Our target was the protein component of ribonuclease P from Pseudomonadota, part of the enzyme that trims the 5′ ends of precursor tRNAs.

Its sequence: MQRLTKHQRIRTRPEYGRVFNQSKKIHSPHFTLLVHWTMQDQPARLGLIISKKAAPKAVDRNRIKRLVRESFRRQKSLKAADYVVVAKPSVKQLTNQQVLTCLQHLWQRI

The starting binder, a nanobody: QVQLVESGGGLVQAGGSLRLSCGASGTLVSELSIGWYRQASGKQRELVASIDLDGRTYYADSVKGRFTISRDNAKNTVYLQMNSLKPEDTAVYYCKAGLISPDDYAEYWGQGTQVTVSS

Backbone model:
């Protein structure tokens, strides 16, 4: 399974903070997607926020992280932006397929 | 519990200055991504200025060159210096803060402070 490169990841707290303050928000029952448009020559990048309050068990957090990264990797035509996926507590009750389906619907609403 | 308290609003004549303060309790402002927003009567709340964890700032075009956002970690406070005020700057000003990282997502708002600029 292919991994995201370092150029496809939001890496620092300041970068997350900029998305927090300067983003379009797309809400859904299990995730919130934050979209901060960037320069057109920049890659699409992914950040994840999966708190212990949302998923207390590390195995659940790691599962959701893998599924979000897989869903992002499958997108072929995302515009240049910083995308932050914020998980809600309800995600830990979902199967892998349910998570992927929810994320596909989020990507379509950009 | 994180709380934000704005202060420094008031009535001022056009061309005047005000300095808004956003004092934080329950956490350090050095850990927060902070923005000032304003809402004029009958309009949507808009971002005016923000400052991130590494000190990079953003300003809306309508306030560039007139407003300055800054952070004082020793006083645990974020400021908005507003110079050359215009009647169009009249609004309720809100401090918004985020405790944002891969492991945390929390959003906090102050109650707002009124700024009124008379001609």
């Amino acid at each position: 399974m292919q991994r995201l490169t370092k150029h496809q990841r939001i890496r620092t707290r300041p970068e997350y903070g900029r998305v927090f303050n300067q983003s379009k928000k797309i809400h859904s029952p299990h995730f919130t997607l934050l979209v901060h448009w960037t320069m057109q020559d920049q890659p699409a990048r992914l950040g994840l926020i999966i708190s212990k309050k949302a998923a207390p068990k590390a195995v659940d957090r790691n599962r959701i992280k893998r599924l979000v990264r897989e869903s992002f990797r499958r997108q072929k035509s995302l515009k240049a932006a910083d995308y932050v996926v914020v998980a809600k507590p309800s995600v830990k009750q979902l199967t892998n397929q349910q998570v992927l389906t929810c994320l596909q619907h989020l990507w379509q609403r950009i | 519990q994180v709380q934000l308290v704005e202060s420094g609003g008031g009535l001022v004549q056009a061309g005047g200055s005000l300095r808004l303060s956003c004092g934080a309790s329950g956490t350090l402002v050095s850990e927060l991504s902070i923005g000032w927003y304003r809402q004029a009567s009958g309009k949507q709340r808009e971002l005016v200025a923000s400052i991130d964890l590494d000190g990079r700032t953003y300003y809306a075009d309508s306030v560039k060159g007139r407003f300055t956002i800054s952070r004082d970690n020793a006083k645990n406070t974020v400021y908005l210096q507003m110079n050359s005020l215009k009647p169009e700057d009249t609004a309720v000003y809100y401090c918004k803060a985020g405790l944002i990282s891969p492991d945390d997502y929390a959003e906090y708002w102050g109650q707002g402070t009124q700024v009124t600029v008379s001609s």

The site included a helical stretch of the target carrying R13, P14, Y16, G17, R18, F20 and N21, with Q22 just beyond and K25, I49, S51 and K65 nearby. Numbering runs sequentially along each chain, without an antibody scheme. Every structure and every effect on binding here was a computer prediction, not a measurement.

We began with L53E in CDR2, where the leucine lay against the target's R13 and P14. The mutant ranked far lower than the start. It had no reliable pose, so a cost from losing nonpolar contact was only a guess.

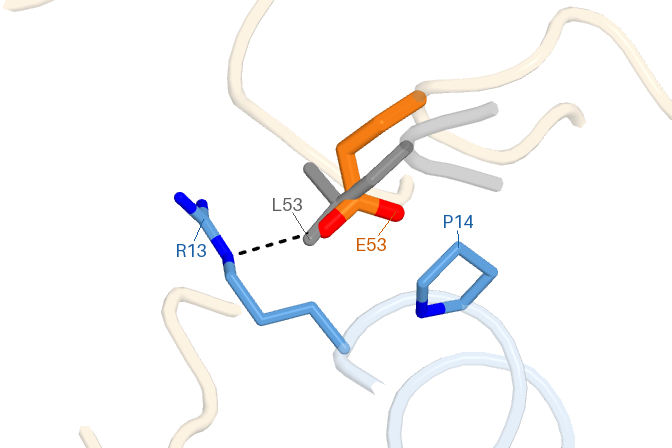
L53E beside the target's R13 and P14, with the old side chain gray, the new one orange and target residues blue. These views use one predicted model apiece and draw its polar contacts as dashes; only those that persist from model to model count as bonds in the text.

S33Y replaced a CDR1 serine resting on the target's G17. Predicted binding was much weaker. The model could not place the binder with confidence, perhaps because a rigid ring fitted poorly so close to the helix.

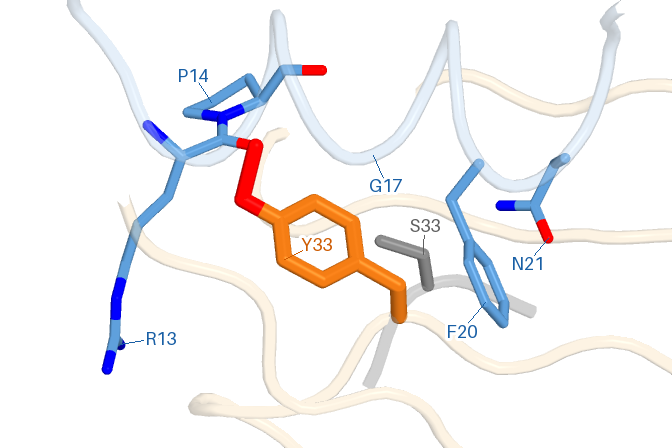
S33Y with the target's R13, P14, G17, F20 and N21.

Y58F removed the hydroxyl from a CDR2 tyrosine that leaned on the target's Q22. This was predicted to be harmless, with no real gain. Phenylalanine kept the contact, suggesting that the ring sufficed. We stayed with the start.

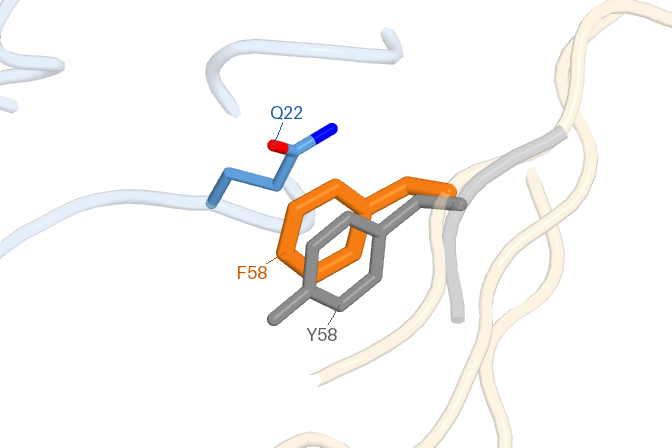
Y58F next to the target's Q22.

R56D reversed a positive CDR2 charge that sat close to the target's R18, also positive. The ranking fell steeply. No convincing pose emerged, and the original contacts did not explain why removing an apparent repulsion should hurt.

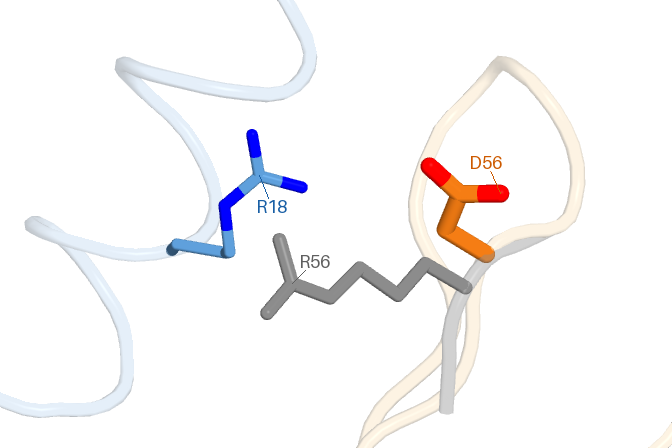
R56D near the target's R18.

I34R changed a CDR1 isoleucine that only grazed the target's N21. It was predicted to be very harmful. The pose became uncertain; this position usually faces a nanobody's core, where a charge would be poorly tolerated.

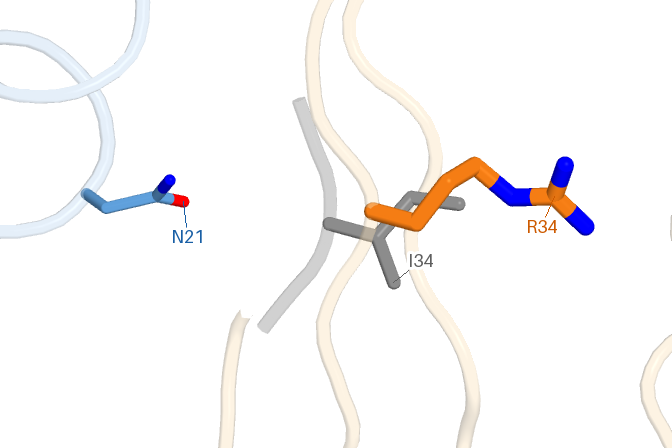
I34R and the target's N21.

G35Q+G98D replaced glycines in CDR1 and CDR3 that brushed the target's N21 and F20, respectively. Together they made predicted binding far weaker. With no dependable pose, neither change could be singled out.

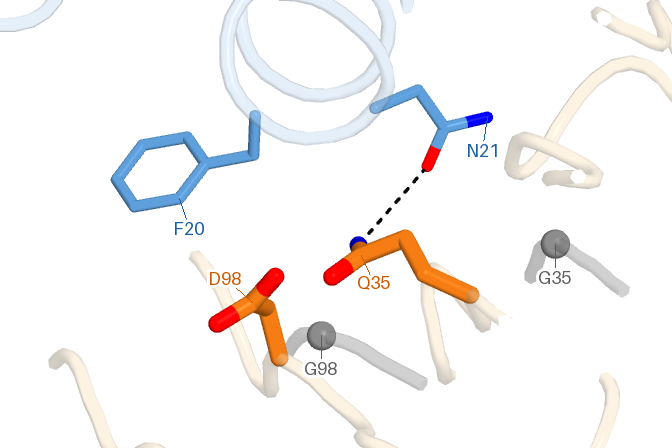
G35Q+G98D with the target's F20 and N21.

S33E put an acid in place of the serine on the target's G17. This mutant ranked far below the start. It lacked a credible pose, possibly because a carboxylate against the helix shed water without finding a good partner.

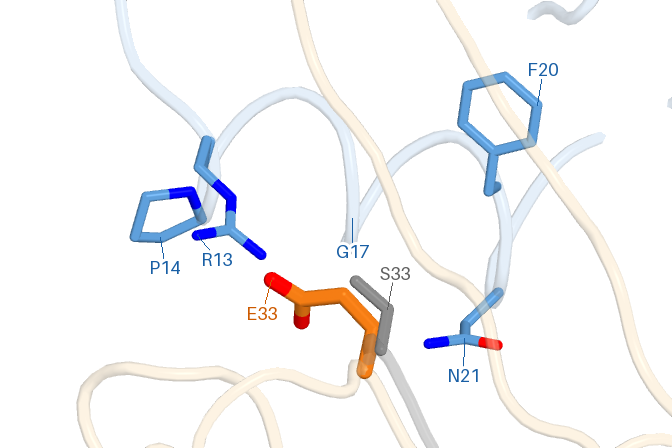
S33E among the target's R13, P14, G17, F20 and N21.

G98Y, in CDR3, enlarged the glycine that scarcely reached the target's F20. Predicted binding was stronger, and this became the running best. The tyrosine packed against the target's F20 and N21 and hydrogen-bonded to the F20 backbone, probably filling empty space. Elsewhere, the binder's D103 gained a salt bridge to the target's K65.

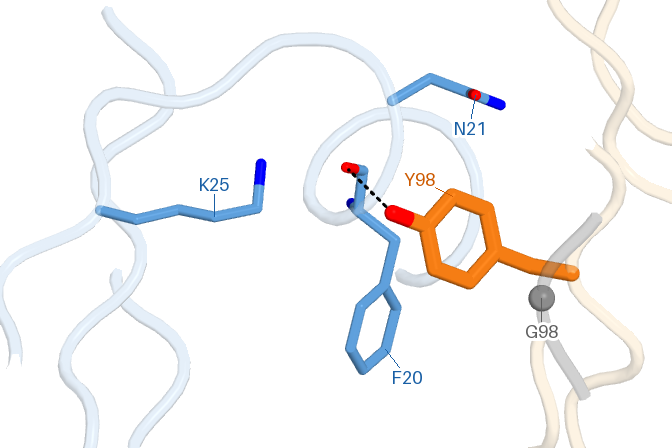
G98Y beside the target's F20, N21 and K25.

Y98V then exchanged that tyrosine, with its packing and hydrogen bond, for a smaller side chain. The ranking was essentially unchanged, so Y98 stayed. Valine still packed on the target's F20, while the binder's K96 took up the backbone hydrogen bond. Covering F20 seemed to matter more than having a ring.

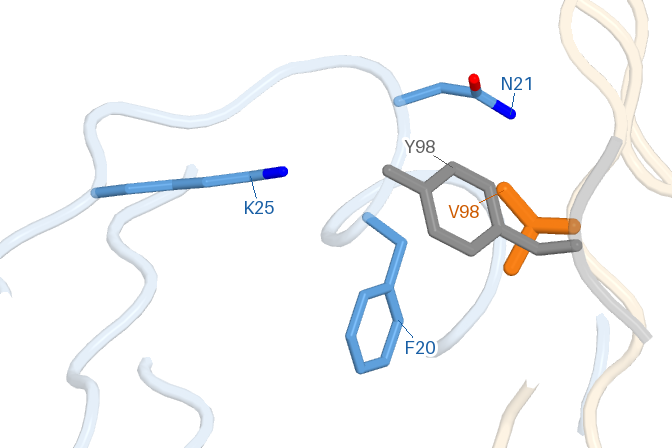
Y98V beside the target's F20, N21 and K25.

D52Y replaced a CDR2 aspartate that touched the target's R18 and formed a salt bridge with it. The change was predicted to be helpful and joined G98Y in the running best. The ring spread over the target's G17, R18 and N21, with a hydrogen bond to Q22. Broader packing apparently outweighed the lost charge pair, perhaps because the binder's D54 still paired with R18.

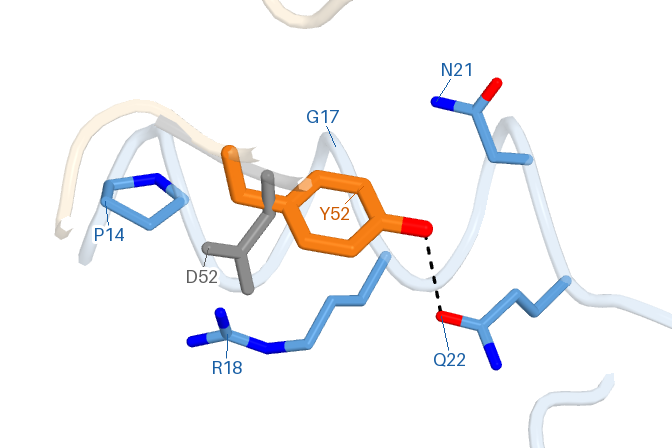
D52Y with the target's P14, G17, R18, N21 and Q22.

S33Q lengthened the serine, which by now made only faint contact with the target's G17 and N21. The mutant ranked higher, and we carried it forward. Glutamine packed on G17 and hydrogen-bonded to its backbone and to N21, while the binder's S50 and Y52 also bonded to N21. A flexible, neutral amide plausibly suited this spot better than a ring or an acid, though those had been tested in the starting design.

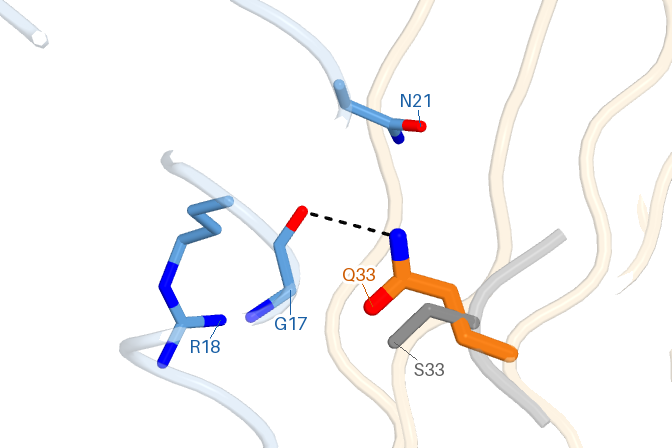
S33Q with the target's G17, R18 and N21.

L53E was tried in this new background, where the leucine packed on the target's R13. Predicted binding weakened sharply. The glutamate formed a salt bridge with R13 and touched P14, but the binder's E31 lost its own bridge to R13, and Q33 lost its hydrogen bonds. The new charge pair may simply have displaced an existing one.

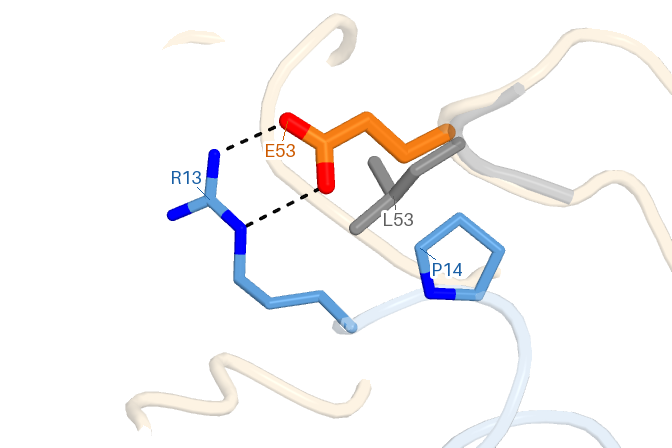
L53E against the target's R13 and P14.

Y98L+I100Y altered CDR3 at the tyrosine bonded to the target's F20 and at an isoleucine that packed on R13 and F20, with a backbone hydrogen bond to R13. The pair ranked far below the running best. There was no trustworthy pose. Since valine had been tolerated at 98, I100Y was the likelier suspect, but it was not tested alone.

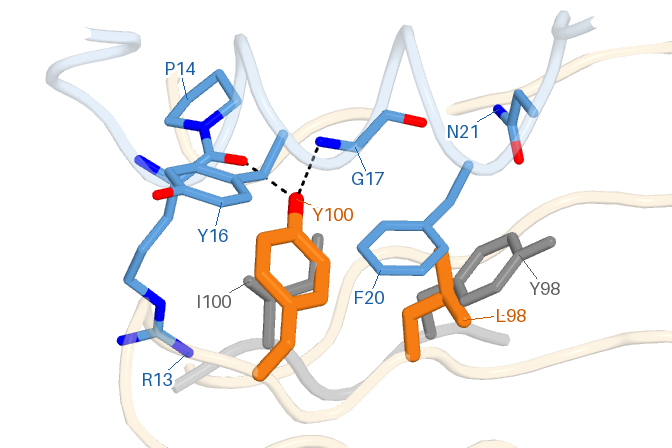
Y98L+I100Y with the target's R13, P14, Y16, G17, F20 and N21.

R56K kept the positive charge that sat near the target's R18. It was predicted to be neutral, and arginine stayed. Lysine hardly reached R18. Given the aspartate result, this position may have preferred a long or basic side chain for reasons the contacts did not show.

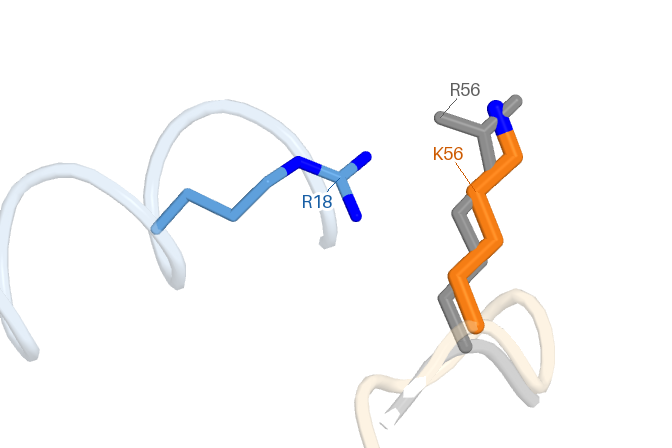
R56K near the target's R18.

D54E+Y105F lengthened the CDR2 acid that touched the target's P14 and paired with R18, and removed the hydroxyl from a CDR3 tyrosine lying on the target's F20 and I49. These changes were predicted to be very harmful. No pose was well supported, so we could not tell whether one or both were responsible.

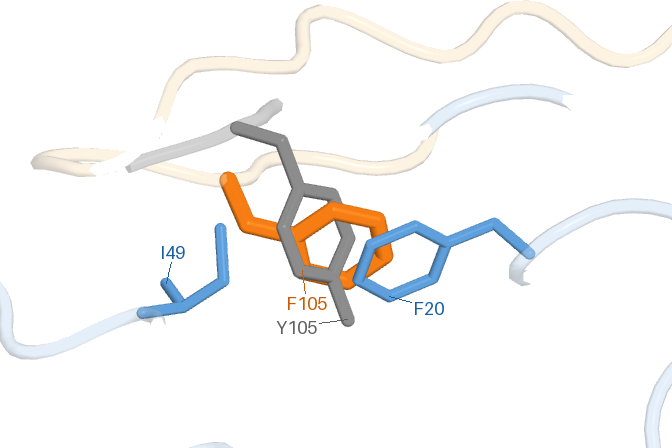
Y105F beside the target's F20 and I49.

Q33E turned the amide that hydrogen-bonded to the target's G17 backbone and N21 into an acid. Predicted binding was far weaker. Glutamate still packed on G17, but both bonds disappeared. A carboxylate cannot donate a hydrogen bond to a backbone carbonyl, and as with S33E, its charge probably fitted badly here.

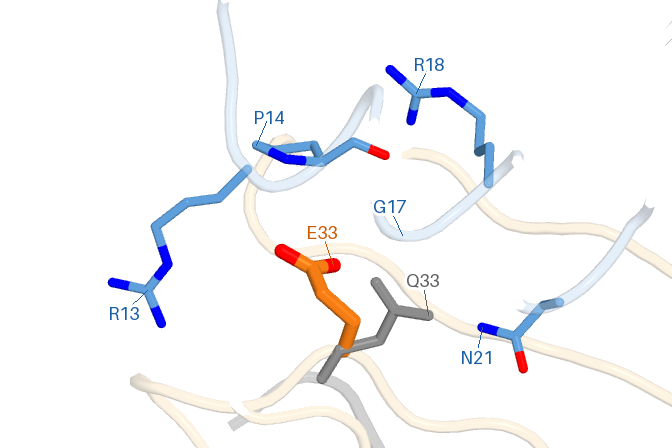
Q33E with the target's R13, P14, G17, R18 and N21.

L53E+S101K combined a change to the leucine on the target's R13 with one to a CDR3 serine that had no consistent target contact. This mutant ranked higher and became the running best. E53 again paired with R13 and touched P14, and again the binder's E31 lost its salt bridge and Q33 its hydrogen bonds. K101 made no lasting contact with the target. Because L53E alone had fared so badly in the same background, S101K made the difference, although the contacts did not explain how. Whether it would help without E53 was untested.

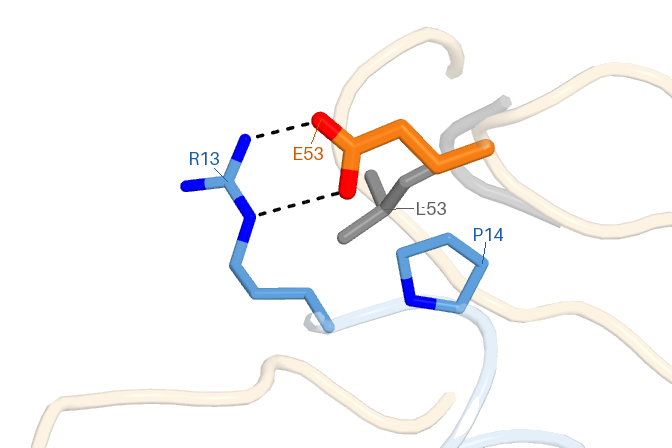
L53E, from the double mutant, beside the target's R13 and P14.

That was the best design overall, carrying S33Q+D52Y+L53E+G98Y+S101K. It ranked far higher than the start, and its interface was predicted with confidence.

Its sequence: QVQLVESGGGLVQAGGSLRLSCGASGTLVSELQIGWYRQASGKQRELVASIYEDGRTYYADSVKGRFTISRDNAKNTVYLQMNSLKPEDTAVYYCKAYLIKPDDYAEYWGQGTQVTVSS

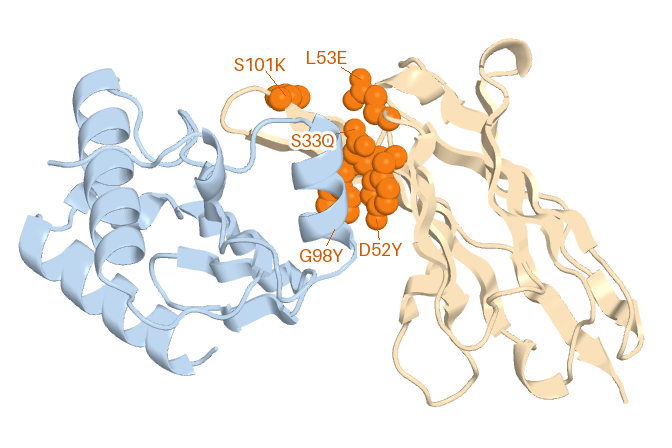
The final complex, with the target pale blue, the binder pale orange and side chains that differ from the start as orange spheres.

So what did this target want from a binder? The predictions favored covering its helix with uncharged side chains. The binder's Y98, I100 and Y105 surrounded the target's F20, with valine doing about as well at 98. Tyrosine at binder position 52 covered the target's G17, R18 and N21, and a ring at 58 met Q22. Neutral glutamine was favored at 33, over the target's P14 and G17, even though its hydrogen bonds did not survive into the final model.

Around that patch, the binder's acids met the target's positive charges: D54 with R18, D103 with K65, and E53 with R13, the last favored only alongside K101. Yet adding acid to face this basic target was no general recipe. The predictions argued against glutamate or tyrosine at binder position 33, arginine at 34, aspartate at 56 and glutamate at 53 on its own, and against the pairs G35Q+G98D, Y98L+I100Y and D54E+Y105F.